Changes to a minibinder against a DinB family protein

The target was a DinB family protein from Acidobacteriota.

Target sequence: MEIVAKVKTKLKLQDYRPGAIGSLLDEYERAVYDLKKVLEDVSDDAYVLVADAETKDEDCRSIETIMNHVVRAGKHYIRYIRESLSMEASPVESSKFAKDDIAVELDKVIAETEAVFLGRWDEINEKMTSVYINSGWGVRYNIDQMLEHAVVHILRHRRQIEKFKLILENN

Starting binder sequence: SEWEEAIAEYEEMIEAGEDLNGLLYELLLAYKESADNPEYRKEAKRLIEEVYDKLGIPFEKFDAAIDII

Here is the predicted structure of the unmutated complex.
């Protein structure tokens, strides 16, 4: 299958998720796919090398620490959304996934996010702007905004990974 | 010291009670970016807990906040 055909794997109307929430999840899935593509040519050695030794934020030191941060954040978004809908939510555990495990964990984040909405698309799309999440960092979200934040979070860190790849190539 | 002065300023801002949400975000960043100063990190966490109490935010949200920002 060519790259163009792979990008167009949703060639029928029923392949698209419904409503505003469905469109955000479709874009979240695409953002995750693009991030995984950026990681494909990163060696196991490059994945763990310190690219920014000067940062005081330990999540920003290497491709490994950034990617584990991304997975944990994705799991926290699921937990926030589930809690706002009065659903059971599991604690997010600390992690240090290897490169090949990170891709699997990202797929799980997308699948678990979708699982919140399966069988409830119409309900959630109707109330997504009126169900509120109070974050632990002083920002109040609704479900729509939390998913927007989740998508943008992937995009920001893909950019950061791309920069780290250049830093590691020049060193 | 510079970090002790920062803590003192944060304490005054907390007491004044203005823009606690903005202060919370600033304190969380200070905590996240303090891996090399355990005493500062400890004091920042104490102040975060105090701001959480004032805002009515359960402190159990702290780990998620650090993991996300």

Nothing was measured in a lab: every structure and every effect was a computed prediction.

The first variant was L28D+Y52N+K61P. Binder Leu28 had rested on target Trp137, Tyr52 had hydrogen-bonded to the target's Gly136 backbone, and Lys61 had met target Tyr80 and Asn134. Benchmarked against the starting design, it ranked far lower for predicted binding. No reliable pose emerged; a charge beside tryptophan and a proline within a helix were both plausible causes.

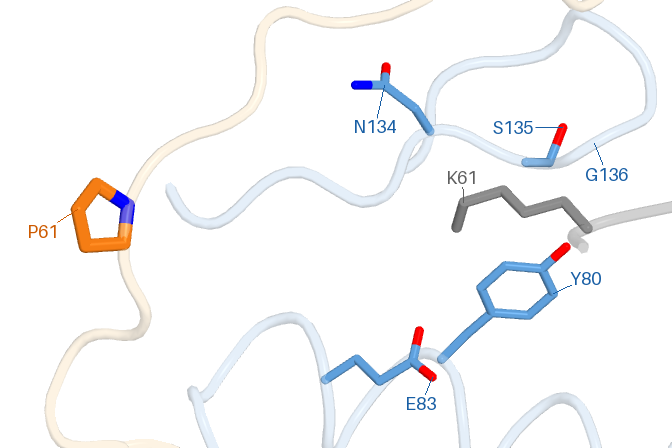
K61P laid onto the earlier pose near target Tyr80 and Asn134, with the old side chain gray, the new one orange and target residues blue. Dashes in these pictures mark polar contacts in a single prediction; a bond that most other predictions lack is treated as absent in the text.

In A64E+I68L, binder Ala64 had sat against target His76 and Tyr80, and Ile68 among target Ala73, His76, Tyr77, Tyr80 and Trp137. The predicted effect on binding was detrimental. The binder's placement became uncertain, perhaps because these rings suited neither a long acid nor a differently branched side chain.

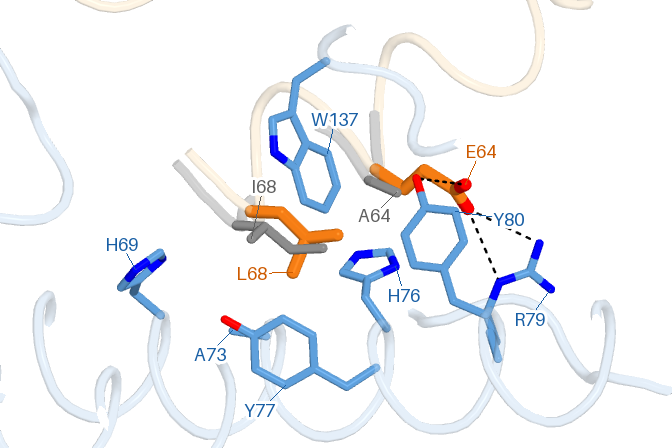
A64E+I68L among target His76, Tyr77, Tyr80 and Trp137.

D67V replaced a binder aspartate that had a salt bridge to target Arg72 and a hydrogen bond to target His76. The binder's modelled hold loosened greatly, leaving no dependable pose. Valine could supply neither side-chain bond, which likely explained the loss.

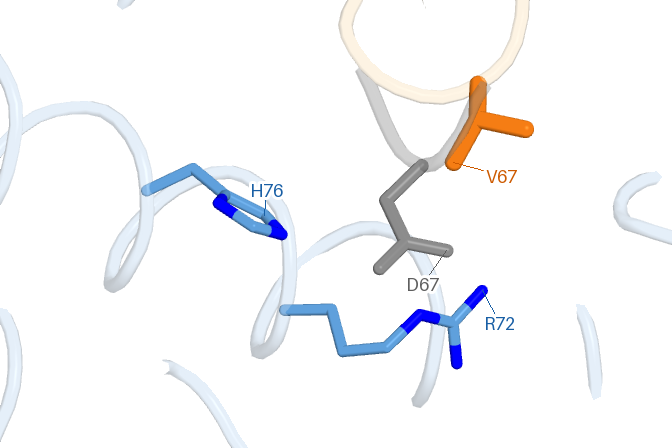
D67V beside target Arg72 and His76.

In E33T+D36Q+I57A, binder Asp36 had formed a salt bridge with target Lys56, while Glu33 had grazed target Lys56 and Asp57, and binder Ile57 target Ser135. The variant was predicted to engage the target far less strongly than the running best did. Its contacts were unresolved, so the missing Asp36 charge remained only a suspect.

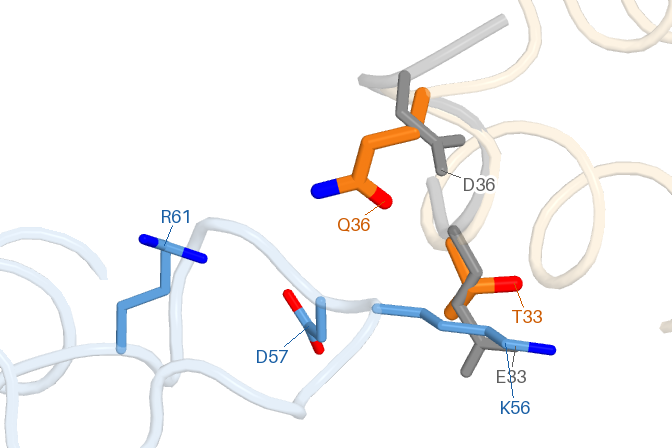
E33T+D36Q near target Lys56, Asp57 and Arg61.

L24Q+D63P+I68T changed binder Leu24, which lay on target Trp137, Asp63, which brushed target His76, and Ile68 in the target's aromatic pocket. Predicted binding suffered badly, and no trustworthy pose remained. Making hydrophobic contacts polar could have been responsible, as could the helical proline.

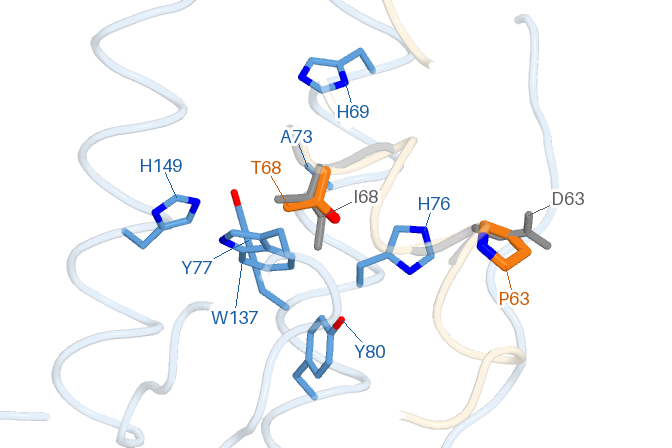
D63P+I68T laid onto the earlier pose near target His76, Tyr80 and Trp137.

L24Y changed only the binder's Leu24, on target Trp137. It sharply weakened the computed interaction. The binder could not be placed with confidence; the larger, stiffer tyrosine may not have fitted where leucine had.

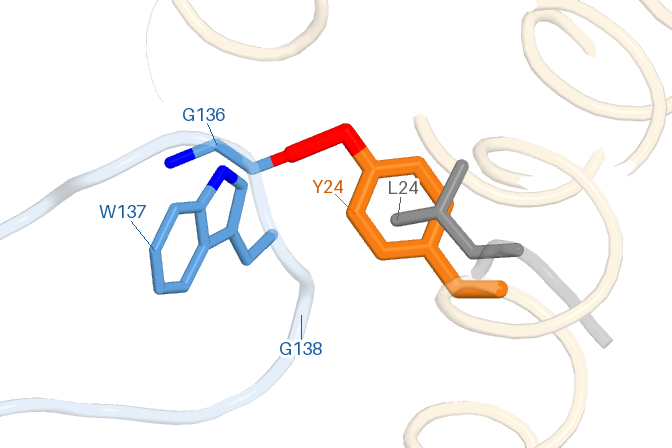
L24Y beside target Gly136, Trp137 and Gly138.

Y25L+D63S+I68F altered binder Tyr25, another partner of target Trp137, along with the peripheral Asp63 and the pocket residue Ile68. Against the running best, it ranked far lower for predicted binding. The pose was unreliable. Phenylalanine may have crowded the pocket, though losing the Tyr25 ring could also have mattered.

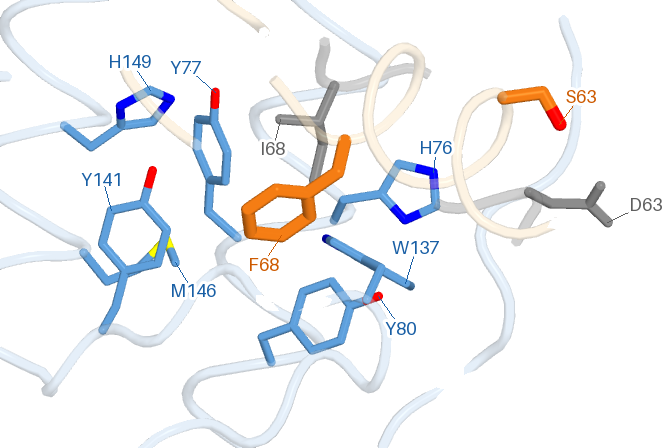
D63S+I68F near target His76, Tyr77, Tyr80 and Trp137.

In A64P+I69L, binder Ala64 had touched target His76 and Tyr80, and the terminal Ile69 target Trp137. The predicted effect was about neutral, and the starting design remained the running best. Binder Pro64 kept only target His76, while binder Leu69 stayed on target Trp137. A new hydrogen bond from the binder's Ala65 backbone to that tryptophan perhaps offset the lost contact.

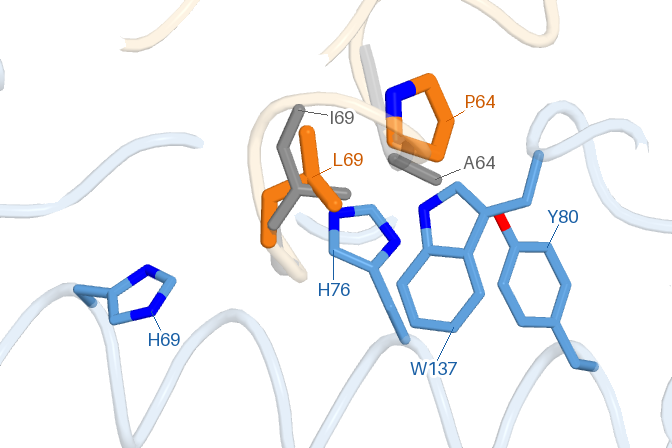
A64P+I69L with target His76, Tyr80 and Trp137.

In A35S+F62V+I69V, binder Ala35 had leaned on target Glu58 and Ile69 on target Trp137, while binder Phe62 had no lasting target contact. The predicted hold loosened, and the pose became doubtful. The smaller valines may have reduced packing within the binder or against the tryptophan.

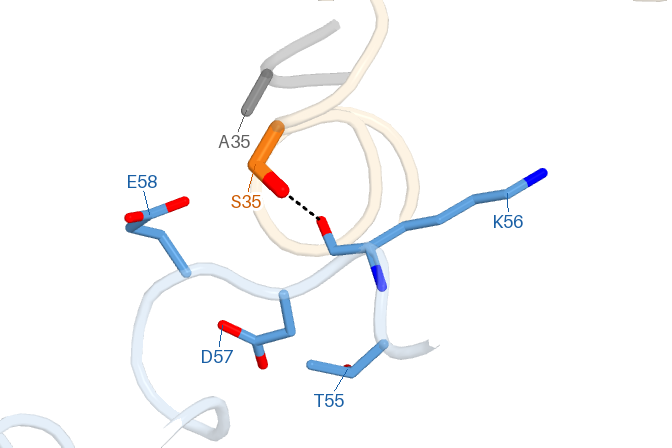
A35S beside target Lys56, Asp57 and Glu58.

A64S added a hydroxyl to the binder alanine facing target His76 and Tyr80. This variant was predicted to engage the target far more strongly than the running best did, and it was carried forward. Ser64 kept both contacts and hydrogen-bonded to target Tyr80, and the binder's Ile68 backbone gained a bond to target His153. Serine was apparently small enough to fit while offering the tyrosine a polar partner.

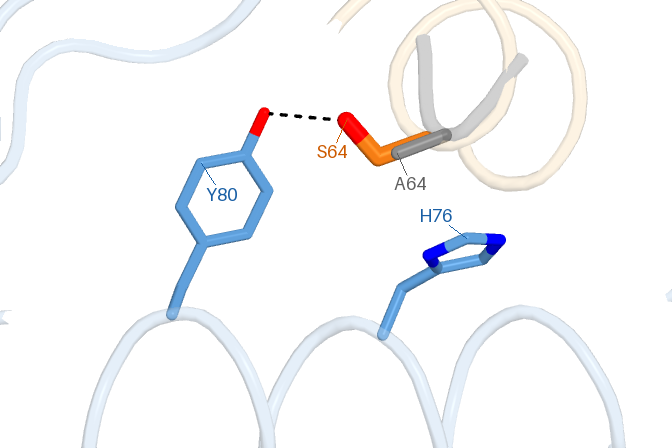
A64S against target His76 and Tyr80.

Y52M+D63P+I69F changed the binder residues that had bonded to target Gly136, skimmed target His76 and rested on target Trp137, respectively. Modelled binding suffered. Binder Phe69 reached target His149, and its backbone bonded to target His153, Arg156 and His157. However, the pose shifted, Met52 lacked the Gly136 bond, and binder Leu24 and Tyr25 left target Trp137. Those losses probably outweighed the gains.

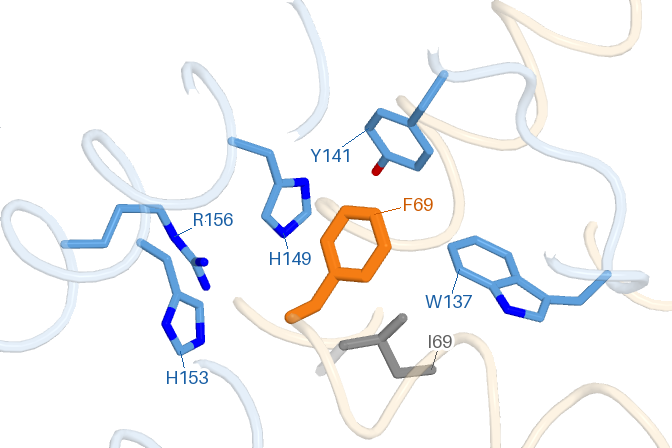
I69F near target Trp137, His149, His153 and Arg156.

N21R replaced a binder asparagine lying against target Gly138. It weakened the predicted interaction. Arg21 traded that packing for a hydrogen bond to the glycine's backbone; its length or charge may have been unfavorable there.

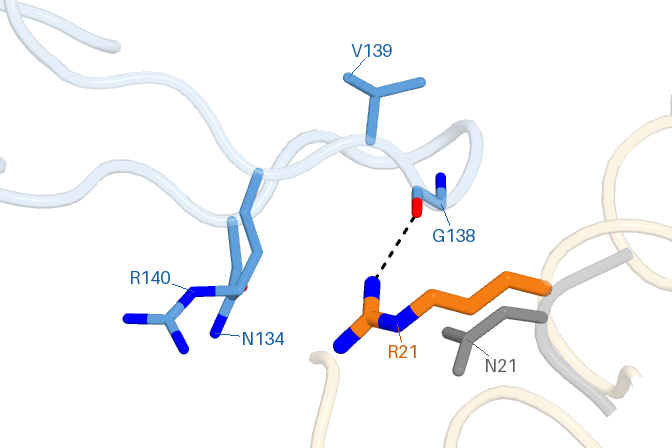
N21R near target Gly138, Val139 and Arg140.

In E60D+I69L, binder Glu60 had made no persistent target contact, and Ile69 had touched target Trp137. Benchmarked against the running best, the variant ranked higher for predicted binding, so both changes joined A64S. Binder Asp60 formed a salt bridge with target Arg79, and Leu69 stayed on the tryptophan. Binder Lys61 exchanged its bond to target Asn134 for a salt bridge with target Glu83. The new charge pairs were a plausible reason, although neither change was tested alone.

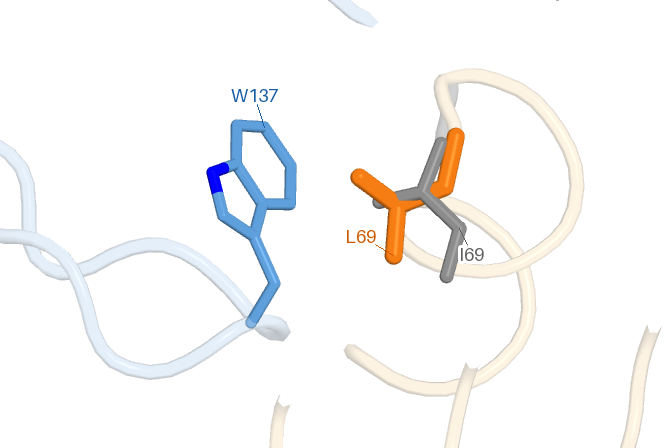
I69L beside target Trp137.

In K32E+Y52H, binder Lys32 had paired with target Asp57 and Asp59, and Tyr52 had bonded to target Gly136. The computed effect on binding was severely detrimental, with no credible pose. An acid facing the aspartates probably repelled them, and the shorter histidine may have missed the glycine.

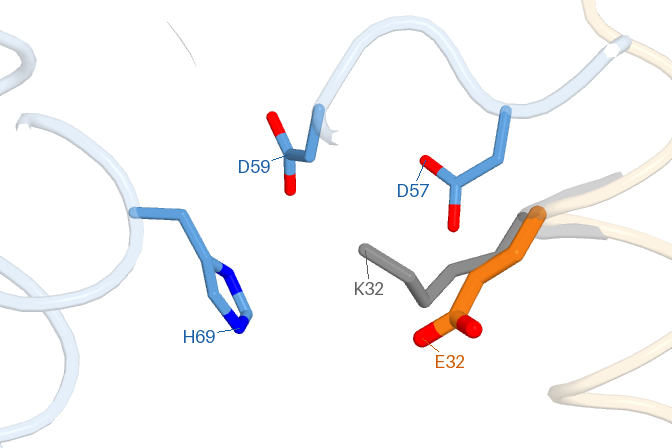
K32E laid onto the earlier pose near target Asp57 and Asp59.

N21R was tried again on the updated running best, where binder Asn21 still lay on target Gly138. The predicted hold loosened. This time Arg21 both touched and hydrogen-bonded to the glycine, but binder Asp36 lost its salt bridge to target Lys56. The local contacts did not explain the decline.

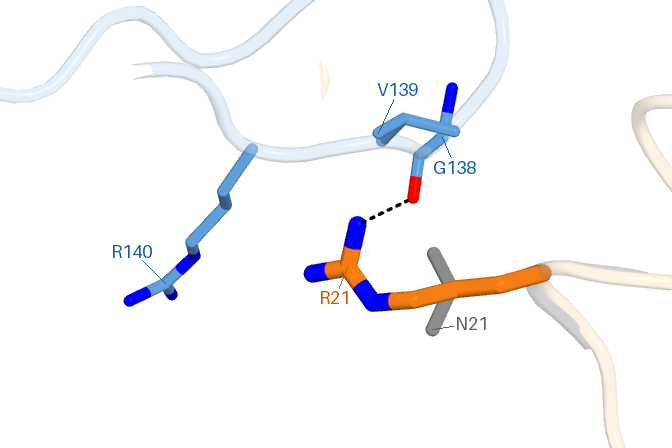
N21R with target Gly138, Val139 and Arg140.

In L28V+A35S+F59L, binder Leu28 had touched target Trp137, and Ala35 had met target Glu58 and shared a backbone hydrogen bond with target Lys56. Binder Phe59 had no consistent target partner. The variant was predicted to engage the target more strongly than the running best did, and all three changes were kept. Val28 retained the tryptophan, Ser35 added a side-chain bond to the target's Lys56 backbone, and Leu59 stayed out of steady contact. Binder Leu24 and Tyr25 gained target Gly138 and Val139, respectively, and binder Arg41 paired with target Glu58. A closer overall fit seemed likely, but no single change could be credited, and A35S had also appeared in a poorer variant.

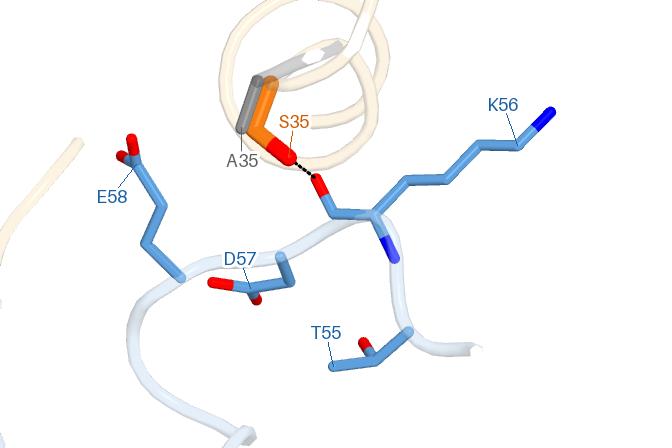
A35S alongside target Thr55, Lys56 and Glu58.

In L24V+S35Q, binder Leu24 had covered target Trp137 and Gly138, and Ser35 had bonded to target Lys56 and touched target Glu58. Predicted binding suffered. Val24 kept only the tryptophan and Gln35 only the glutamate. Binder Val28 also left target Trp137, and binder Arg41 lost its salt bridge, although Asn21 gained a bond to target Gly138. A shorter side chain at 24 and a longer one at 35 may together have undone the closer fit.

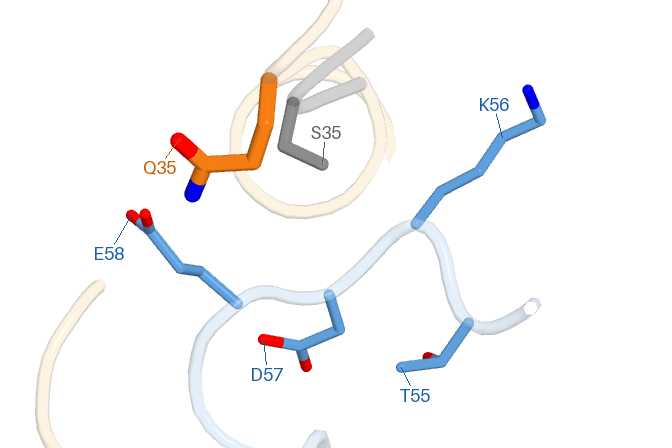
S35Q alongside target Thr55, Lys56 and Glu58.

The best design overall carried L28V+A35S+F59L+E60D+A64S+I69L. It ranked far above the start for predicted binding, with a confidently modelled interface.

Final binder sequence: SEWEEAIAEYEEMIEAGEDLNGLLYELVLAYKESSDNPEYRKEAKRLIEEVYDKLGIPLDKFDSAIDIL

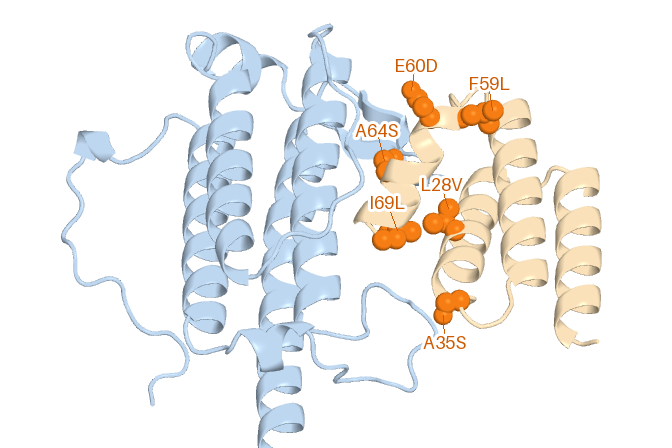
The final complex, with the target pale blue, the binder pale orange and the side chains that differ from the start as orange spheres.

The predictions favored a binder that surrounded target Trp137 with hydrophobic side chains: Leu24, Tyr25, valine or leucine at 28, Ala65, and leucine or isoleucine at 69, with Ile68 filling the adjoining aromatic pocket. The clearest single-change evidence supported a small hydroxyl at binder position 64, facing target Tyr80, and an aspartate at 67, facing target Arg72 and His76.

Around that core, on evidence from combined changes, the predictions favored complementary charges: binder Lys32 with target Asp57 and Asp59, Asp36 with target Lys56, Arg41 with target Glu58, Asp60 with target Arg79, and Lys61 with target Glu83. The best design also offered hydroxyls to the target's backbone from Ser35 and Tyr52. The binder changes to avoid were arginine at 21, tyrosine at 24 and valine at 67, along with combinations that replaced Ile68 or Tyr52, reversed the charge at 32, or put polar side chains at 24 or 28.